The target was the bacterial transcription elongation factor GreA: MPDKQFITSEGLEKLKSELNILKTEKRKELADRIQEAKELGDLSENAEYQEAKNEQSFVEGRIVELENLLKNAQIISPSNSTIVQVGSTVETDLNQTIKTFYIVGSNEADPVNGRISNVSPLGQAFLGKRVGENVVVQTPGGELKAKIISIK

The starting design was an 81-residue minibinder: SINFKKFIKKIIKEYKKALPFSKRLFRRQVRKARREVEELAKSLGDDSPENLQKIRNEMEVQLLYVWDFLMDRLAVEKALQ

The site on GreA combined nonpolar side chains (L94, F101, P111, P121, L122, V137, L144) with a cluster of serines (S106, S117, S120). It also took in the P140–G141 turn and a helix bearing E55, R62 and E65. All structures and effects on binding described here were computed predictions, not measurements. Each mutant was compared with the parent, the best design up to that point.

## Mutant 1: D68M

D68M, in binder helix 3, was evaluated for its effect on binding, and the prediction was unfavorable. It exchanged a short acidic side chain for a longer nonpolar one. Neither design could be placed reliably on GreA, so no contact explained the loss, and D68 stayed.

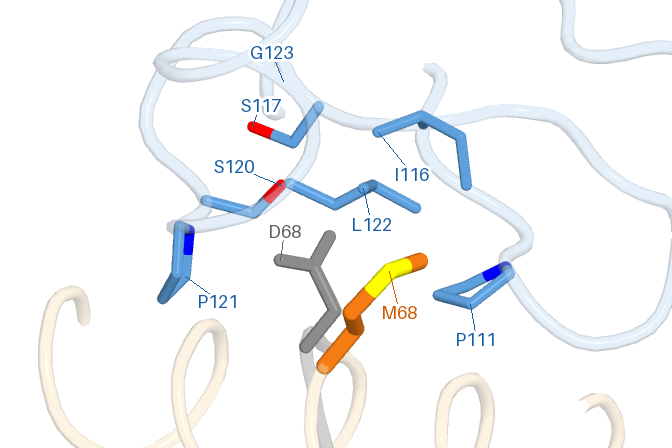
D68M is shown with the old side chain in gray, the new one in orange and target residues, including S120, P121 and L122, in blue. In every panel, a dashed line is a polar contact in that particular model; only those that persist from model to model count as bonds in the text.

## Mutant 2: R27Y

R27Y, in helix 2, appeared to have no effect on predicted binding. The binding mode remained uncertain with an aromatic ring in place of the positive charge, and the substitution was dropped.

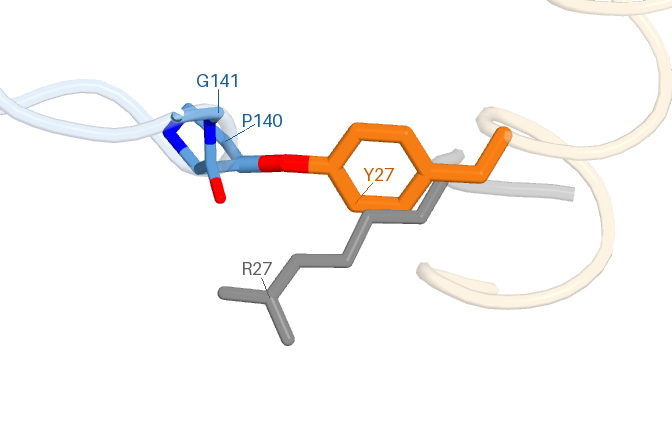
R27Y is shown with target P140 and G141.

## Mutant 3: V61L

With V61L engineered into helix 3, the binder was predicted to be an essentially unchanged partner. A slightly larger aliphatic side chain did not settle it on the target, so V61 remained.

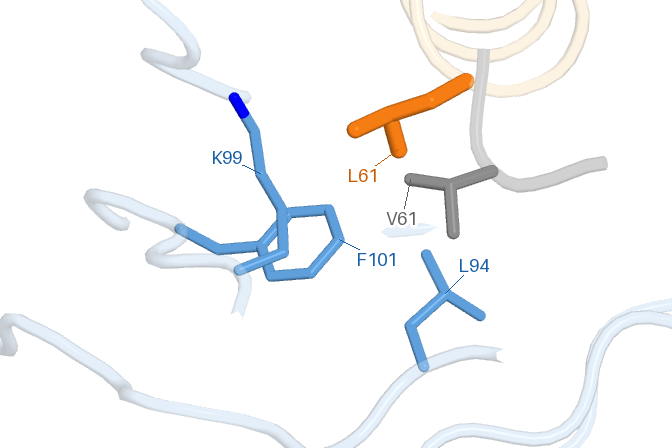
V61L is shown with target L94, K99 and F101.

## Mutant 4: N57Q

N57Q, also in helix 3, was evaluated, and the computed call was neutral. Lengthening the amide side chain by a methylene left the docking unresolved, and the starting design remained the parent.

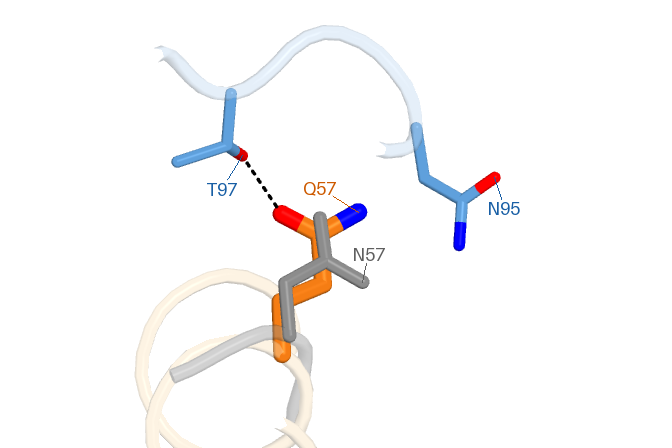
N57Q is shown with target N95 and T97.

## Mutant 5: R27L

R27L appeared to leave modelled binding where it was. Like tyrosine, leucine removed the charge at this helix 2 position without producing a dependable complex, and it was not kept.

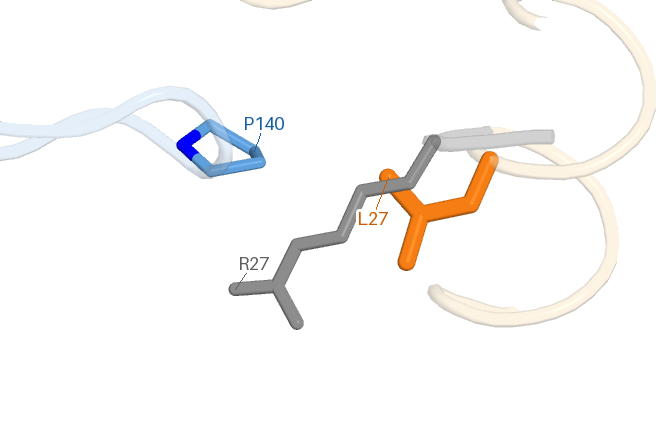
R27L is shown with target P140.

## Mutant 6: Y65L

With Y65L built into helix 3, GreA was predicted to find the binder a tighter partner. The parent had lacked a credible placement, whereas the mutant docked with L65 against target F101 and P111. Leucine probably suited this nonpolar patch better than the bulkier, hydroxyl-bearing tyrosine. This mutant became the parent.

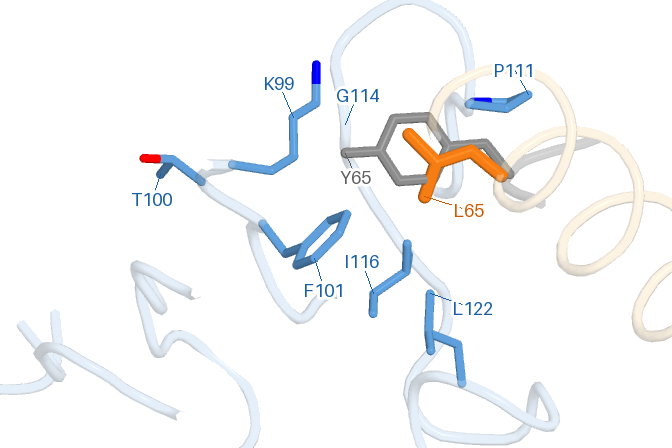
Y65L is shown with target residues including F101, P111, I116 and L122.

## Mutant 7: D72N

D72N, in helix 3, was assessed for its effect on binding, and the prediction was favorable. D72 had hydrogen-bonded to target S106 and S117 and rested against S117 and S120. N72 kept a bond to S117, bonded to the S106 backbone and lay against both residues. Unlike a carboxylate, an amide can donate hydrogen bonds as well as accept them, which may explain the gain. Binder F21 and F26 also picked up contacts with target P140 and G141, respectively. D72N was carried forward.

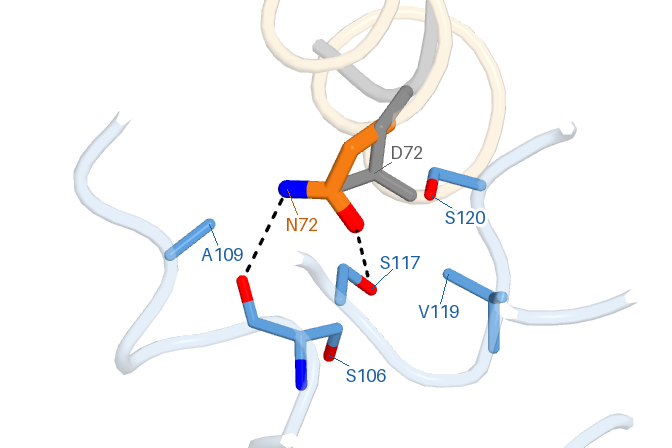
D72N is shown with target residues including S106, S117 and S120.

## Mutant 8: F69V

F69V, in helix 3, appeared to make no real difference to predicted binding. F69 had covered target A109 and P111, while the smaller valine reached only P111. Binder K5 and I8 left target V112, and binder L64 left target T139, but binder N57 gained hydrogen bonds to target N95 and Q96. These changes may have cancelled out, and F69 stayed.

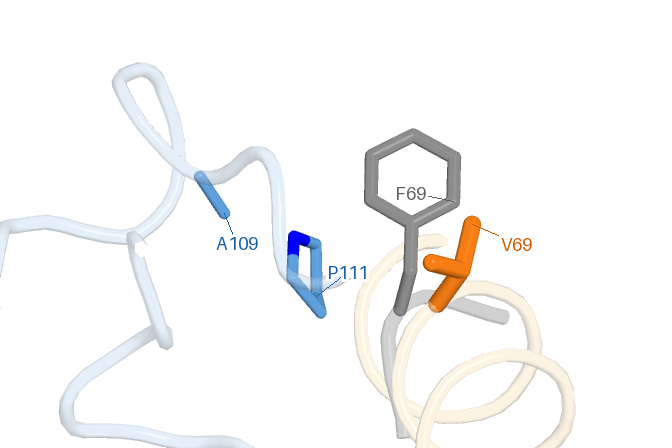
F69V is shown with target A109 and P111.

## Mutant 9: D68Y

With D68Y introduced, the binder was predicted to be a far looser partner. In the parent, D68 hydrogen-bonded to target S120 and the backbone of L122, and also nestled against L122. The mutant could no longer be docked with confidence. A large ring presumably could not fit where the small carboxylate made those bonds, and it was rejected.

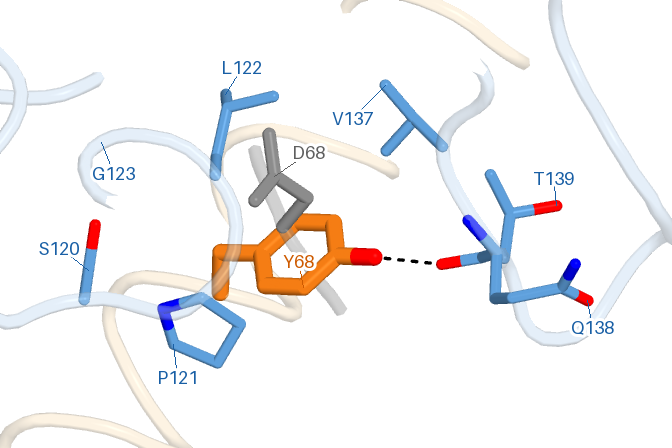
D68Y is shown with target residues including S120, P121, L122 and V137.

## Mutant 10: W67E

W67E, in helix 3, was evaluated, and the computed call was unfavorable. W67 had spread across target P121, V137, T139 and P140, whereas glutamate only grazed P140. Binder F21, F26 and L64 also lost contacts with target P140, G141 and L144, respectively. New hydrogen bonds from binder E60 to target T139 and G141, and a contact between binder K9 and target V112, apparently could not replace the broad indole surface. W67 was retained.

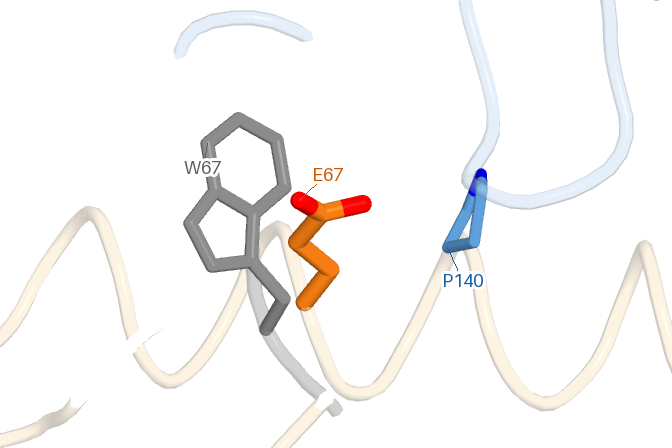
W67E is shown with target P140, with the old binder laid onto the new pose.

## Mutant 11: F26L

F26L, in helix 2, appeared to have no effect on modelled binding. F26 had leaned on target P140 and G141, but leucine found no lasting contact, and binder F21 also left P140. Meanwhile, binder K9, I12 and N57 gained contacts with target V112, P111 and N95, respectively. The ring's contribution therefore seemed small or replaceable. The parent was unchanged.

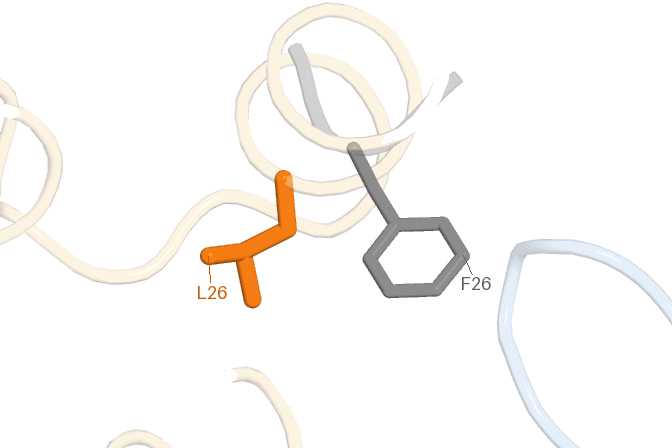
F26L is shown with the old binder laid onto the new pose and no target residue close enough to draw.

## Mutant 12: D68T

With D68T engineered in, GreA was expected to find the binder a much looser partner. The well-defined complex, in which D68 bonded to target S120 and the L122 backbone, gave way to an uncertain one. Threonine is small and polar, so bulk alone could not account for the losses at this position. Methionine, tyrosine and threonine all lack the carboxylate, which was probably the feature that mattered. D68 stayed.

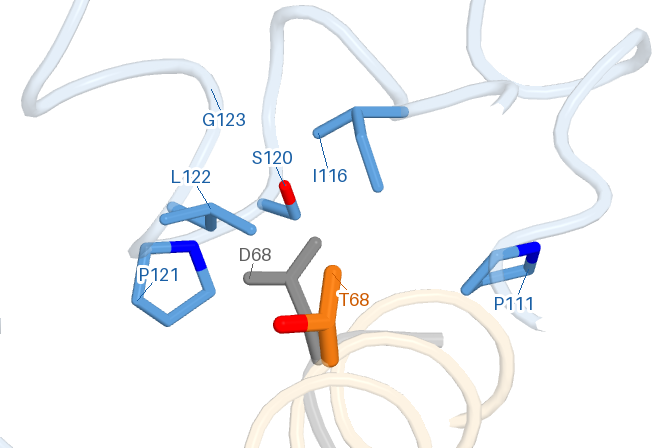
D68T is shown with target residues including S120, P121, L122 and G123.

## Mutant 13: W67N

W67N was assessed, and its predicted effect on binding was unfavorable. Asparagine held no stable contact where tryptophan had covered target P121, V137, T139 and P140, and binder F21 and F26 came away from the target's P140–G141 turn. Binder N57 and E60 gained hydrogen bonds to target N95 and T139, respectively, without making up the loss. Together with W67E, this suggested a need for a large hydrophobic side chain, and W67 was kept.

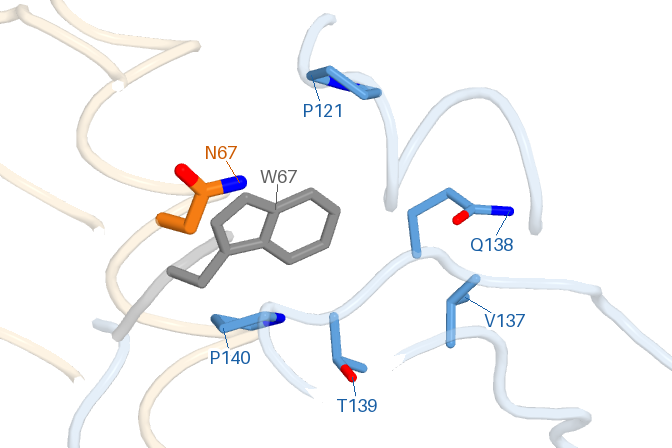
W67N is shown with target P121, V137, Q138, T139 and P140.

## Mutant 14: G45P

G45P, in the loop between helices 2 and 3, appeared to improve predicted binding. Neither glycine nor proline touched the target consistently. Elsewhere, binder N57 gained hydrogen bonds to target N95 and Q96, while binder F21, F26 and L64 lost contacts with target P140, G141 and T139, respectively. Proline may have stiffened the loop, but the contacts did not clearly explain the gain. This mutant became the parent.

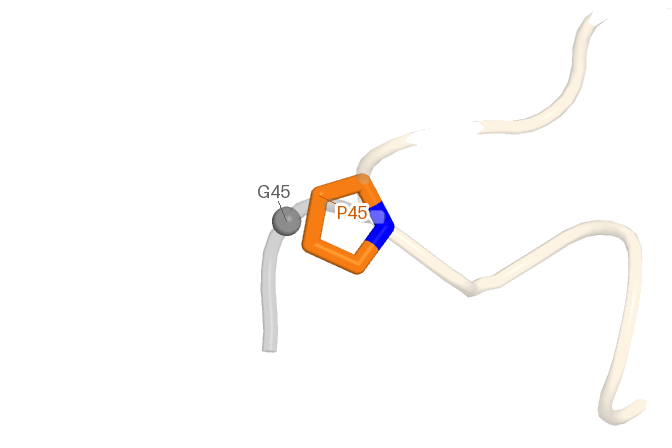
G45P is shown with no target residue close enough to draw.

## Mutant 15: R27W

With R27W built into helix 2, the binder was modelled as a looser partner. R27 had only brushed target P140, whereas tryptophan lay against P140 and G141, and binder L64 regained target T139. The added contacts did not explain the decline. Tyrosine and leucine had brought no benefit here in the starting design either, and R27 remained.

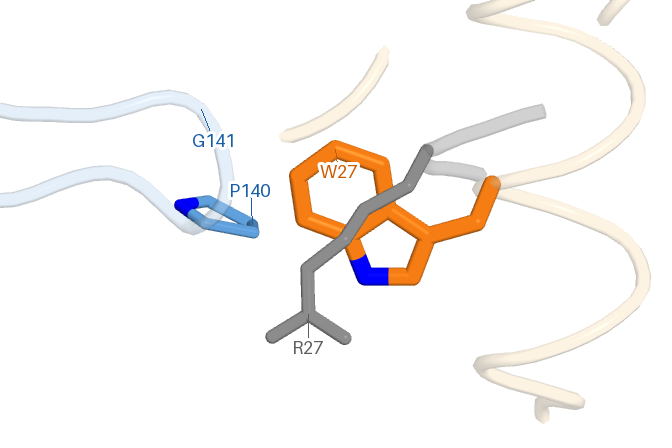
R27W is shown with target P140 and G141.

## Mutant 16: K10Q

K10Q, in helix 1, was evaluated for its effect on binding, and the prediction was strongly favorable. K10 had made no persistent contact, while Q10 settled against target P140. Near the binder's N-terminus, I2 gained packing with target G141, G142 and L144, although binder N57 lost its hydrogen bond to target Q96. An uncharged side chain is easier to bury beside a proline, which may have let this end of the binder close onto the turn. K10Q was carried forward.

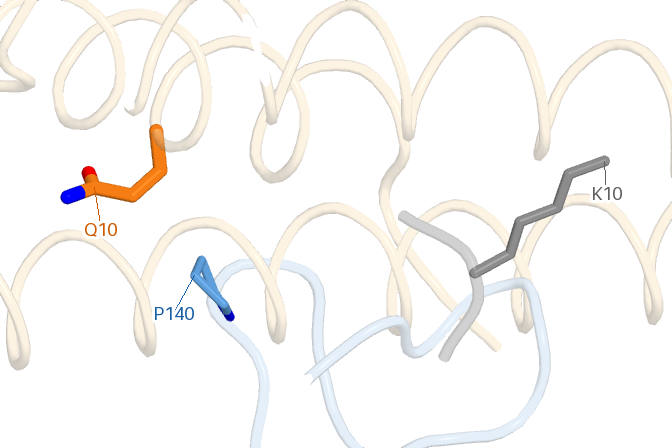
K10Q is shown with target P140, with the old binder laid onto the new pose.

## Mutant 17: R73K

R73K, in helix 3, appeared to leave predicted binding about the same. R73 had formed a salt bridge with target E65, but the shorter lysine made no sustained contact, and binder F69 lost its packing with target A109. Those interactions seemed to contribute little, and the substitution was not adopted.

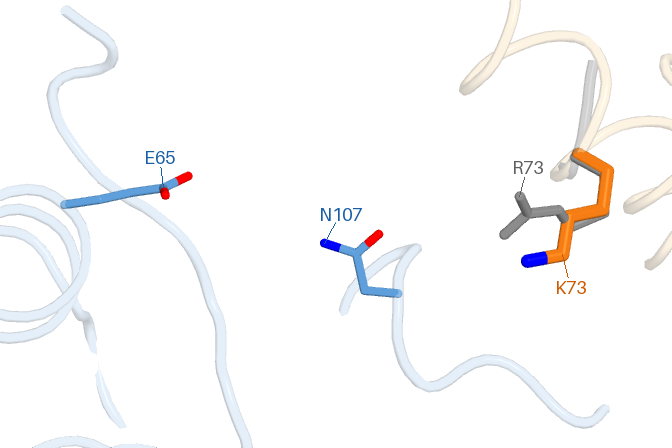
R73K is shown with target E65 and N107.

## The final design and the target's preferences

The best design carried K10Q/G45P/Y65L/D72N: SINFKKFIKQIIKEYKKALPFSKRLFRRQVRKARREVEELAKSLPDDSPENLQKIRNEMEVQLLLVWDFLMNRLAVEKALQ

It was predicted to bind far better than the starting design, with a confidently modelled interface. Helix 3 supplied most of the contacts, while the N-terminus and helix 1 met the target's P140–G141 turn.

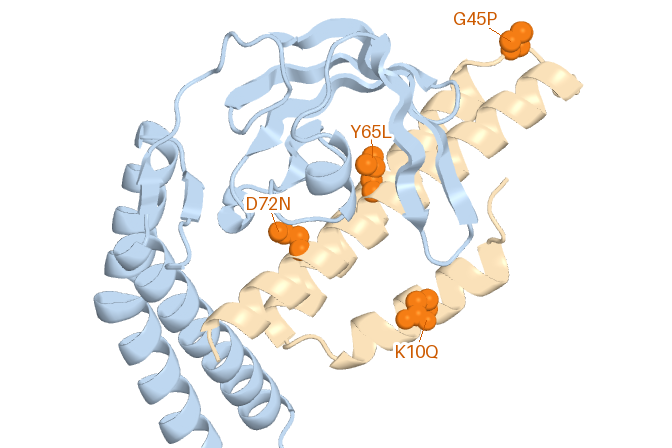
The whole final complex is shown with the target in pale blue, the binder in pale orange and the K10Q/G45P/Y65L/D72N side chains as orange spheres.

On binder helix 3, the predictions favored precise hydrogen bonding flanked by nonpolar packing. Position 68 called for aspartate, facing target S120 and the L122 backbone, and position 72 for a neutral amide, facing target S106 and S117. Leucine was preferred to tyrosine at 65, against target F101 and P111. Position 67 did best with tryptophan's broad surface, over target P121, T139 and P140. Binder L64 also packed against target L94, L122, V137 and L144, though it was never varied.

Beyond that helix, the predictions favored proline at binder loop position 45 and uncharged glutamine at 10, with I2 joining it at the target's turn. Binder positions 26, 69 and 73 tolerated the smaller residues tried, without gain. The predictions argued against removing the carboxylate at 68, placing a smaller polar or acidic residue at 67, or adding tryptophan at 27 for the sake of extra contact.